# Nanobody design against a bacterial F420-non-reducing hydrogenase iron-sulfur subunit D domain-containing protein

Target sequence: MDIRKRSLALFYCQNVPQSGIKQRQGLEKLYGPSIKLFPLPCSGRLEPLHLLRALEEFADAAYVVTCPEGACRYFEGNLRARKRVELARKIIASIGLEEDRVGIVMNEKERQKSLADFAKELMSRVSGLRPSPVLRPRTGFEDPERKQGDKL

Starting nanobody, numbered sequentially along the chain: QVQLVESGGGLVQAGGSLRLSCAASGFTFGNYVMAWYRQAPGKEREWVAAIISDSGRTRYADSVKGRFTISRDNAKNTVYLQMNSLKPEDTAVYYCNVLEMINPDDYKDYWGQGTQVTVSA

A model of the two together, with the target as the first chain:
């Protein structure tokens, strides 16, 4: 039985409340290797390739937390991030992965959440996913059918 | 304007084989994924296999691994699904799908009309 903890790649706008280096380091200590945190200067800097590479290399799920409404330097940055996440979702669906392995959380003005709040919610969601079929255990093989070229 | 034309479906006895074809036109080689899906009566559409244009890498649903093979012929711009050791459970309408990635902010998602595969006991 595979009891490996599910892993999350969390991309986030640096304007998310309580998302400074100290808070990031605290989350990395709390979740250990189950989370990797990737600050973005703004939501508009997200590329679909960021999400796909995370899924290919180490993560069961990849999520984006947008800049708070009104805090993004570029108004369209949150909208561009949404479109780019939707492309990544379509790509992973087309190769047989669940779309909910990639997602975006819009940071609404009325519900101000910290980076830690988002991480807690998303780590809970990720725990419900099956282990990613494109990843392998770090220390060995359990799937003899895995092929070397099996990447996103 | 992308067009997808599926062919090769039919009636076959369990243990038999079929080869499905999906001829695609209206796009150039680049960033796209071609996939086969199927939908059995009373069930939701399910992903079967995919081939990625730039790497040629393939992936398969667990239920068809070892029995089905996806391949492509670049000269004909056609994707094939070779289905061996067919089971009654493989009975479904099979759909060809192309995801064409135009740029990071835009993509096109195309579907064929489907071809019926019926596997009798």
């Amino acid at each position: 039985m595979d009891i490996r903890k599910r892993s999350l790649a969390l991309f986030y706008c640096q304007n998310v409340p309580q998302s400074g280096i100290k808070q990031r380091q605290g989350l990395e200590k709390l979740y250990g290797p189950s989370i990797k945190l990737f600050p973005l200067p703004c939501s508009g800097r997200l590329e679909p390739l960021h999400l796909l590479r995370a899924l290919e290399e180490f993560a069961d799920a990849a999520y984006v937390v947008t800049c708070p409404e009104g805090a993004c330097r570029y108004f369209e940055g949150n909208l561009r991030a949404r479109k780019r996440v939707e492309l990544a979702r379509k790509i992973i669906a087309s190769i047989g992965l669940e779309e909910d392995r990639v997602g975006i959380v819009m940071n609404e003005k009325e519900r101000q959440k910290s980076l830690a709040d988002f991480a807690k919610e998303l780590m809970s969601r990720v725990s419900g996913l099956r282990p990613s079929p494109v990843l392998r255990p770090r220390t060995g093989f359990e799937d003899p059918e895995r092929k070397q070229g099996d990447k996103l | 304007q992308v067009q997808l034309v599926e062919s090769g479906g039919g009636l076959v006895q369990a243990g038999g084989s079929l080869r499905l074809s999906c001829a695609a036109s209206g796009f150039t080689f680049g960033n796209y994924v071609m996939a086969w899906y199927r939908q059995a009566p009373g069930k939701e559409r399910e992903w079967v296999a995919a081939i990625i244009s730039d790497s040629g890498r393939t992936r398969y649903a667990d239920s068809v691994k070892g029995r089905f093979t996806i391949s492509r012929d670049n000269a004909k711009n056609t994707v094939y699904l070779q289905m061996n050791s067919l089971k009654p459970e493989d009975t479904a309408v099979y759909y060809c799908n192309v995801l064409e990635m135009i740029n990071p902010d835009d993509y096109k998602d195309y579907w064929g009309q489907g071809t019926q595969v019926t596997v009798s006991a």

Every structure and effect described here is a computed prediction, and none rests on a binding measurement.

## Step 1: valine 33 to alanine, arginine 59 to glycine, tyrosine 107 to tryptophan

Predicted binding is sharply reduced from the starting design, which stays the baseline. In that design, CDR1's Val33 rests on target Ser94, and CDR3's Tyr107 lies against target Glu86, Leu87 and Lys90. Arg59 in CDR2 leans on target Ile95, hydrogen-bonds to its backbone and forms a salt bridge with target Asp150. The variant has no reliable pose, so lost contact from the smaller side chains and crowding by tryptophan are only possible causes.

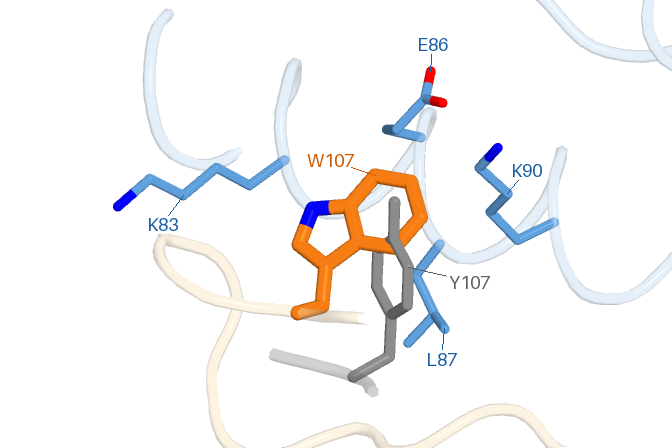
Tyrosine 107 to tryptophan near target Glu86, Leu87 and Lys90, with the old side chain gray, the new one orange and target residues blue. Here and below, any dashes link polar atoms that lie close in one sampled model; the description keeps to bonds found in a majority of the models.

## Step 2: valine 33 to threonine, alanine 50 to valine, proline 104 to tryptophan

This variant is expected to be a much weaker binder and is dropped. In the baseline, the binder's Val33 meets target Ser94, Ala50 in CDR2 meets target Ile95, and Pro104 in CDR3 meets target Pro48. Threonine adds polarity and the other replacements add bulk, but without a dependable model of the complex none can be singled out.

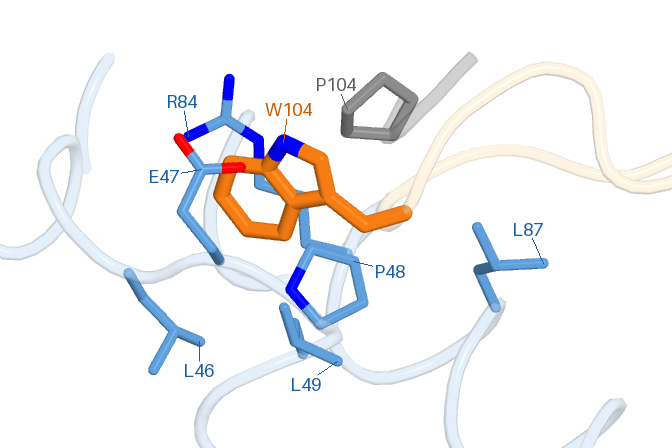
Proline 104 to tryptophan near target Glu47, Pro48 and Arg84.

## Step 3: proline 104 to glutamine, aspartate 105 to glutamate

These CDR3 replacements are predicted to stabilize the complex greatly, and both enter the baseline. Gln104 keeps proline's contact with target Pro48 and adds target Glu47. Glu105 retains aspartate's salt bridges to target Arg80 and Arg84, and its packing extends from Arg84 to Arg80 and Lys83. The longer acidic side chain plausibly fits this basic stretch of helix better, though the credit belongs to the pair. The binder's Tyr107 gives up its contact with target Glu86.

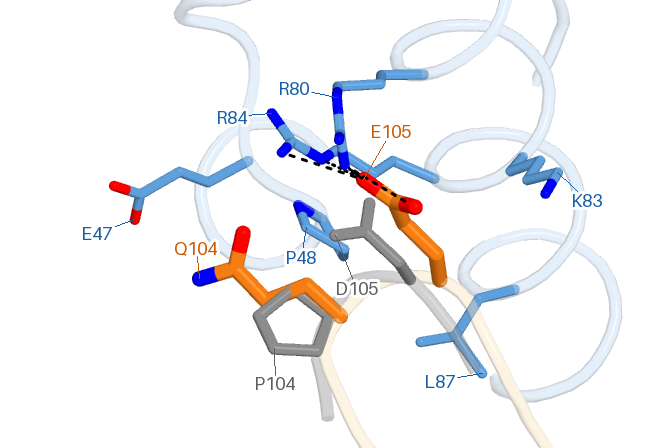
Proline 104 to glutamine and aspartate 105 to glutamate, with target Glu47, Pro48, Arg80, Lys83 and Arg84.

## Step 4: leucine 99 to phenylalanine, methionine 101 to aspartate

Predicted binding falls steeply, and the baseline stands. Both original CDR3 residues cover target Ile91, with Leu99 also touching target Lys90. The variant cannot be placed with confidence. A rigid ring may fit poorly here, and a carboxylate would be costly to bury against isoleucine.

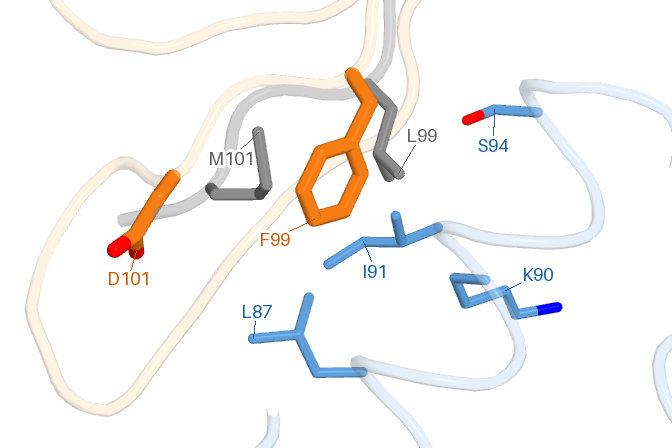
Leucine 99 to phenylalanine and methionine 101 to aspartate beside target Lys90 and Ile91.

## Step 5: arginine 57 to tyrosine, tyrosine 107 to leucine

The pair is predicted to destabilize the complex severely and is not kept. In the current baseline, CDR2's Arg57 forms a salt bridge with target Glu56, hydrogen-bonds to the backbone of target Gly149, Lys151 and Leu152, and nestles against that C-terminal tail. Tyr57 loses all this and only grazes target Val134. Leu107 preserves the contacts with target Leu87 and Lys90, while the binder's Met101 comes off target Ile91. Losing the arginine's polar network seems the likelier cause.

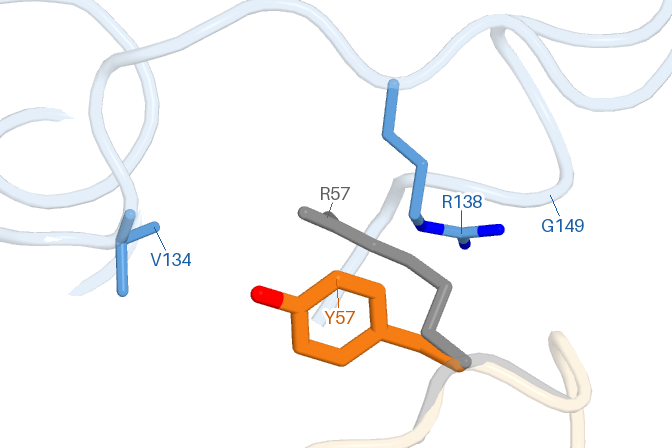
Arginine 57 to tyrosine with target Val134, Arg138 and Gly149.

## Step 6: arginine 57 to methionine, tyrosine 107 to methionine

A much weaker binder is expected, so the baseline is retained. Met57 lies against target Arg146 and Leu152 but cannot reproduce arginine's salt bridge or backbone hydrogen bonds. Met107 holds on to target Leu87 and Lys90 and adds Glu86. This again suggests that position 57 needs arginine's charged tip, although both steps also remove the ring at 107.

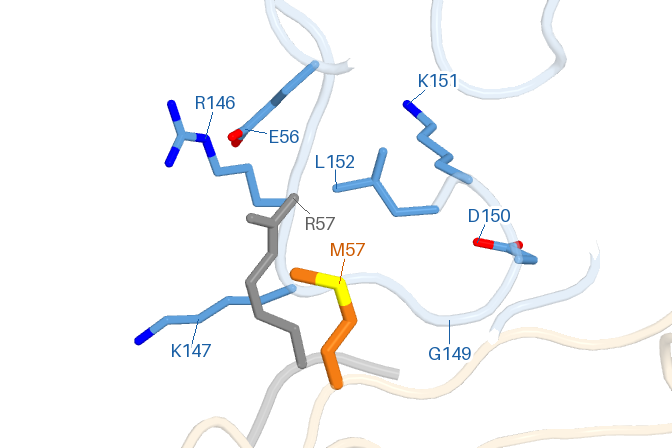
Arginine 57 to methionine near target Glu56, Arg146, Lys151 and Leu152.

## Step 7: leucine 99 to glutamine, asparagine 103 to methionine, glutamine 104 to glutamate

Predicted binding is greatly reduced, and these CDR3 replacements are discarded. The binder's Asn103 only brushes target Leu87 in the baseline, so it has little contact to lose. No trustworthy pose emerges, but Gln99 would bring a polar amide to target Ile91, and Glu104 would put a negative charge next to target Glu47.

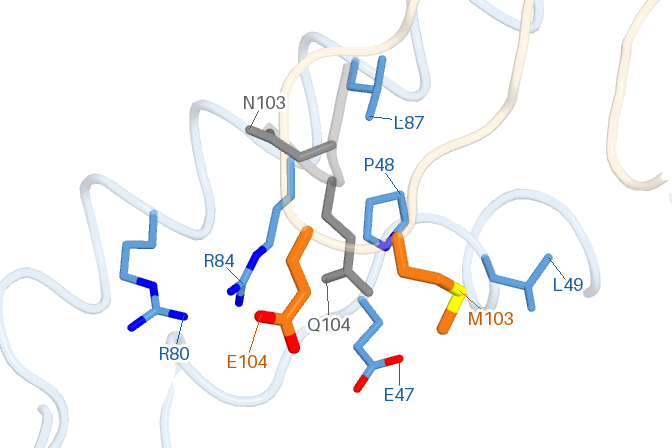
Glutamine 104 to glutamate and asparagine 103 to methionine near target Glu47, Pro48 and Leu87.

## Step 8: valine 33 to tyrosine, arginine 57 to tyrosine, tyrosine 107 to leucine

This set is predicted to destabilize the complex heavily, leaving the baseline as it is. It repeats step 5, which removed the binder's salt bridge to target Glu56, and adds a large ring where Val33 meets target Ser94. This time the pose is also uncertain, which hints that Tyr33 is hard to accommodate.

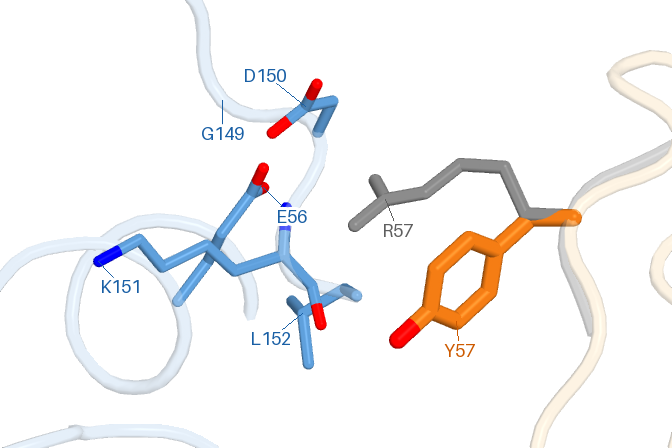
Arginine 57 to tyrosine with target Glu56 and the stretch from Gly149 to Leu152.

## Step 9: valine 33 to tyrosine, arginine 59 to glutamate, leucine 99 to tryptophan

The result is expected to be a far weaker binder and is set aside. The binder's Val33 and Leu99 sit against the helix carrying target Lys90, Ile91 and Ser94, where large aromatics may lack room. Glu59 also cannot donate arginine's hydrogen bond to the backbone of target Ile95. With no credible pose, both explanations remain inferences.

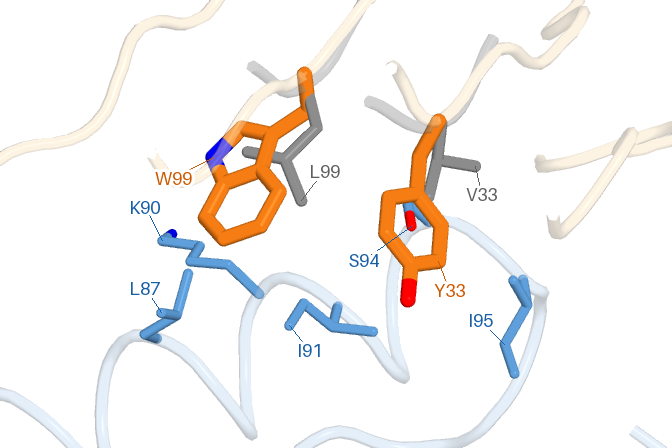
Valine 33 to tyrosine and leucine 99 to tryptophan beside target Lys90, Ile91 and Ser94.

## Step 10: valine 33 to leucine, arginine 59 to methionine, leucine 99 to alanine

Predicted binding drops far below the baseline, and nothing is carried forward. The variant's placement is unresolved, so hydrophobic character alone appears insufficient. Met59 lacks a side-chain donor for the backbone of target Ile95, Ala99 is probably too short to cover target Ile91, and Leu33 changes the shape presented to target Ser94.

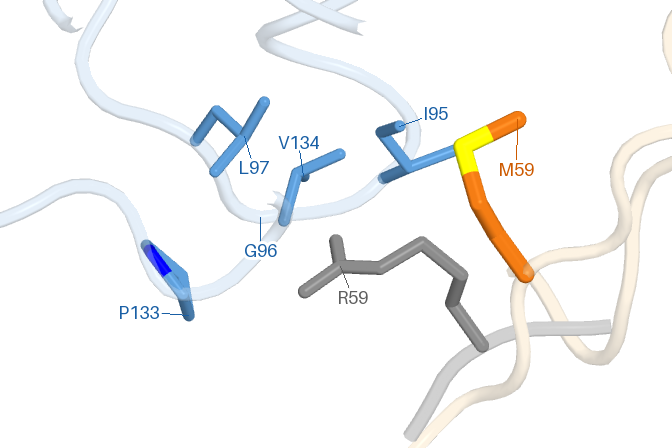
Arginine 59 to methionine near target Ile95, Gly96 and Leu97.

## Step 11: alanine 35 to proline, tyrosine 107 to glutamate

Predicted binding is reduced, and the baseline holds. Pro35 in CDR1 presses on target Ser94, which alanine hardly reaches. Glu107 keeps tyrosine's contacts with target Leu87 and Lys90 and gains a salt bridge to that lysine. These contacts do not explain the loss. Proline may strain the binder's backbone, or an exposed salt bridge may be a poor trade for an aromatic surface.

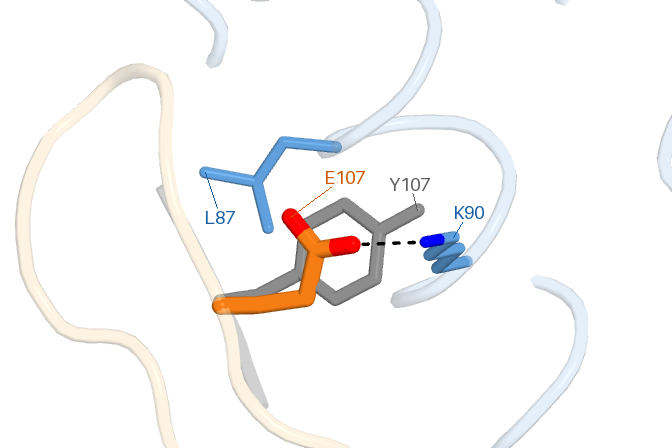
Tyrosine 107 to glutamate with target Leu87 and Lys90.

## Step 12: arginine 59 to valine, glutamate 105 to lysine

These replacements are predicted to destabilize the complex markedly and are left behind. No convincing pose is found. Val59 cannot make arginine's hydrogen bond to target Ile95, and Lys105 would exchange glutamate's salt bridges for likely repulsion from target Arg80 and Arg84.

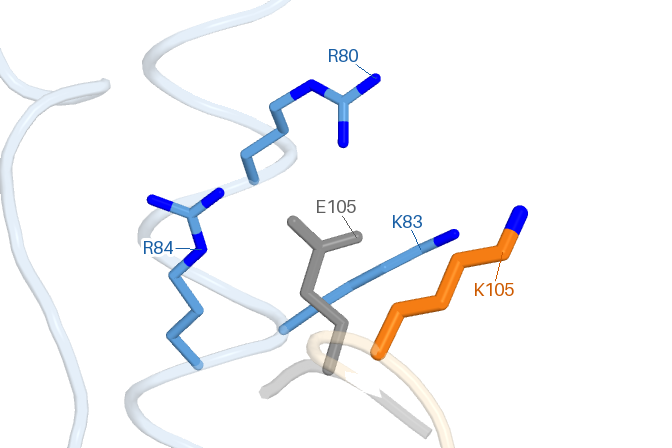
Glutamate 105 to lysine facing target Arg80, Lys83 and Arg84.

## Step 13: valine 33 to isoleucine, methionine 101 to isoleucine

This variant is expected to be a stronger binder and becomes the baseline. Ile33 keeps valine's contact with target Ser94 and also reaches target Ile91 and Ile95. Ile101 keeps methionine's contact with target Ile91 and adds Leu87. Compact, branched side chains appear to cover this hydrophobic helix face well, although the step does not separate their contributions.

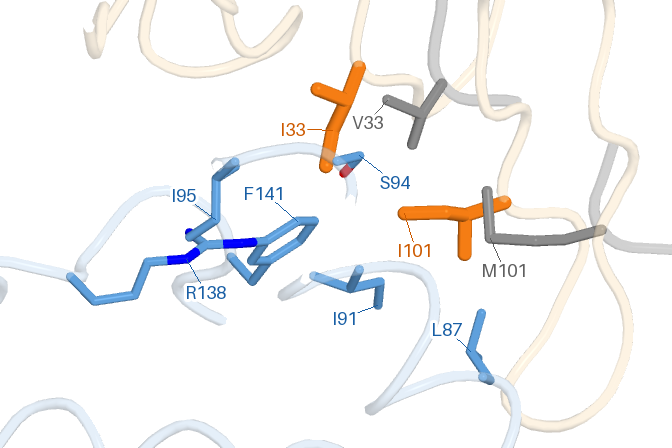
Valine 33 to isoleucine and methionine 101 to isoleucine against target Leu87, Ile91, Ser94 and Ile95.

## Step 14: glutamine 104 to arginine, lysine 108 to asparagine, aspartate 109 to isoleucine

Predicted binding is improved, and all these CDR3 replacements join the baseline. Arg104 keeps glutamine's packing on target Glu47 and Pro48 and adds a salt bridge to Glu47. It also touches target Arg84, bringing like charges close. Ile109 reaches target Lys90, whereas aspartate had no lasting contact, and neither residue at binder position 108 engages the target steadily. The gain could come from the salt bridge, the added packing or both.

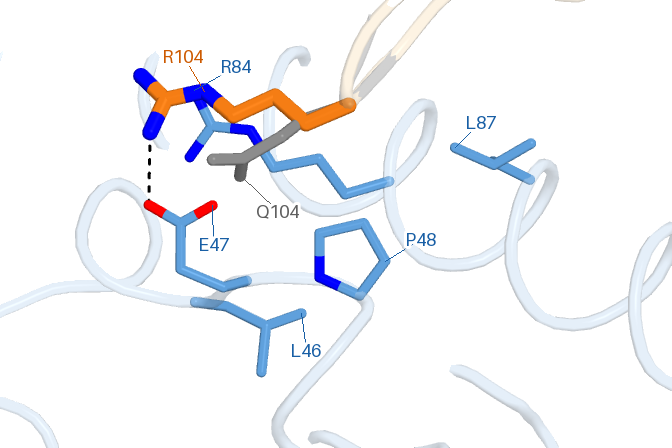
Glutamine 104 to arginine with target Glu47, Pro48 and Arg84.

## Step 15: isoleucine 33 to valine, tyrosine 107 to phenylalanine

Predicted binding is essentially unchanged, and the baseline keeps Ile33 and Tyr107. Val33 retreats from target Ile91 and Ile95 and touches only Ser94. Phe107 matches tyrosine, which in this baseline lies against target Glu86, Leu87 and Lys90. Unless the effects cancel, the hydroxyl is dispensable and Ile33 adds little, which would point to Ile101 as the larger contributor in step 13.

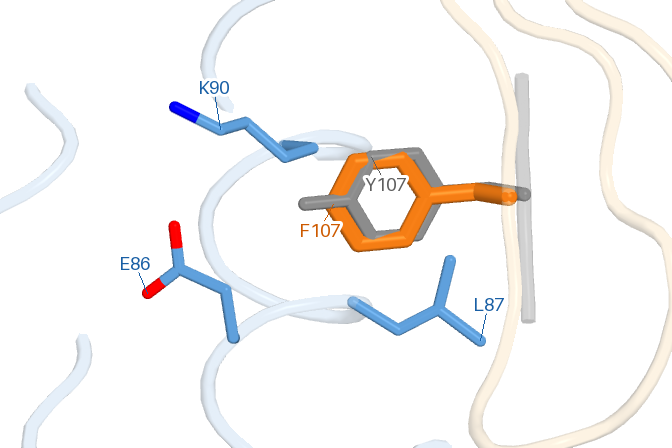
Tyrosine 107 to phenylalanine against target Glu86, Leu87 and Lys90.

## Step 16: isoleucine 52 to glutamine, arginine 104 to asparagine

The variant is expected to bind about as well as the baseline and is not adopted. In CDR2, Gln52 keeps only a trace of isoleucine's contact with target Ile95. Asn104 trades the salt bridge to target Glu47 for a hydrogen bond and still touches target Pro48 and Arg84. Relief of the repulsion from Arg84 may offset the losses, so a positive charge at 104 seems optional.

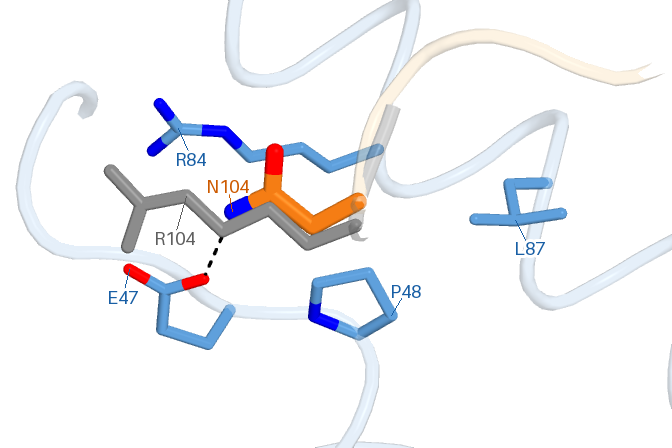
Arginine 104 to asparagine with target Glu47, Pro48 and Arg84.

## Step 17: leucine 99 to glutamine, arginine 104 to tyrosine

A large destabilization of the complex is predicted, and the baseline stays. Tyr104 retains packing on target Glu47, Pro48 and Arg84, with a hydrogen bond to Glu47 in place of the salt bridge. Gln99 hydrogen-bonds to target Ser94 but loses leucine's packing on target Lys90, Ile91 and Ser94.

The binder shifts, so that its Ile33 leaves target Ser94, framework Trp47 loses its hydrogen bond to that residue's backbone, and Arg59 stops packing on target Ile95. New hydrogen bonds from binder Ser53 and Ser55 to target Glu56, and a contact from binder Ile52 to target Val134, do not compensate. Since step 16 tolerates losing Arg104, Gln99 is the stronger suspect.

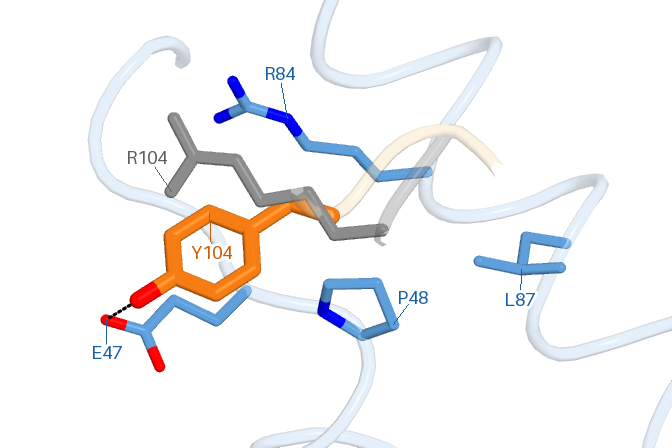
Arginine 104 to tyrosine with target Glu47, Pro48 and Arg84.

## Step 18: leucine 99 to tyrosine, isoleucine 101 to serine

Predicted binding is much reduced, and the pair is dropped. The variant lacks a well-defined pose. Tyr99 may crowd the spot that leucine fills beside target Lys90, Ile91 and Ser94, while the small, polar Ser101 would probably leave target Leu87 and Ile91 uncovered.

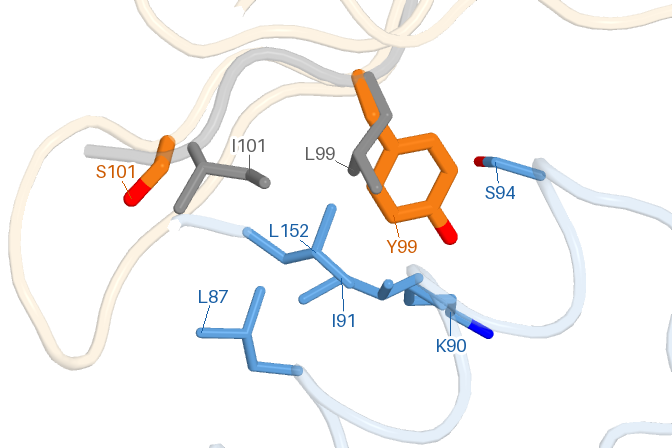
Leucine 99 to tyrosine and isoleucine 101 to serine near target Leu87, Lys90, Ile91 and Ser94.

## The final design and what the target favors

The best design is the baseline from step 14, which has a confidently modelled interface and is expected to be a much stronger binder than the start. Its new residues are Ile33, Ile101, Arg104, Glu105, Asn108 and Ile109.

Final sequence: QVQLVESGGGLVQAGGSLRLSCAASGFTFGNYIMAWYRQAPGKEREWVAAIISDSGRTRYADSVKGRFTISRDNAKNTVYLQMNSLKPEDTAVYYCNVLEIINREDYNIYWGQGTQVTVSA

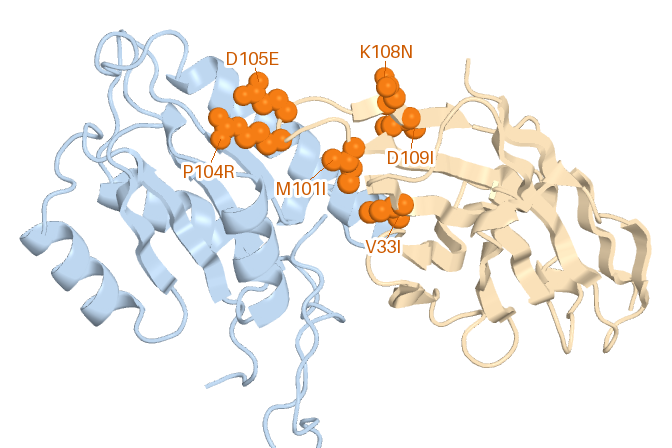
The final complex, with the target pale blue, the binder pale orange and side chains that differ from the start as orange spheres.

The predictions favor medium-sized aliphatic side chains over the helix face running from target Leu87 to Ile95: leucine at binder position 99, isoleucine at 101, and isoleucine or valine at 33. Tyrosine or phenylalanine at binder position 107 suits target Glu86, Leu87 and Lys90, with Ile109 also meeting Lys90. The binder's Trp47, never varied, packs on the end of the helix and hydrogen-bonds to the backbone of target Ser94.

Around this core, the models favor binder Glu105 against target Arg80 and Arg84, binder Arg57 paired with target Glu56, and binder Arg59 bonded to the backbone of target Ile95. Binder position 104 accepts arginine or a neutral amide beside target Glu47.

The predictions argue against aromatics at binder positions 33 and 99, polar residues at 99 and 101, loss of Arg57 or Arg59, an acid at 104 and a base at 105. Each appears only alongside other replacements, so these cautions reflect patterns across the steps and are not isolated effects.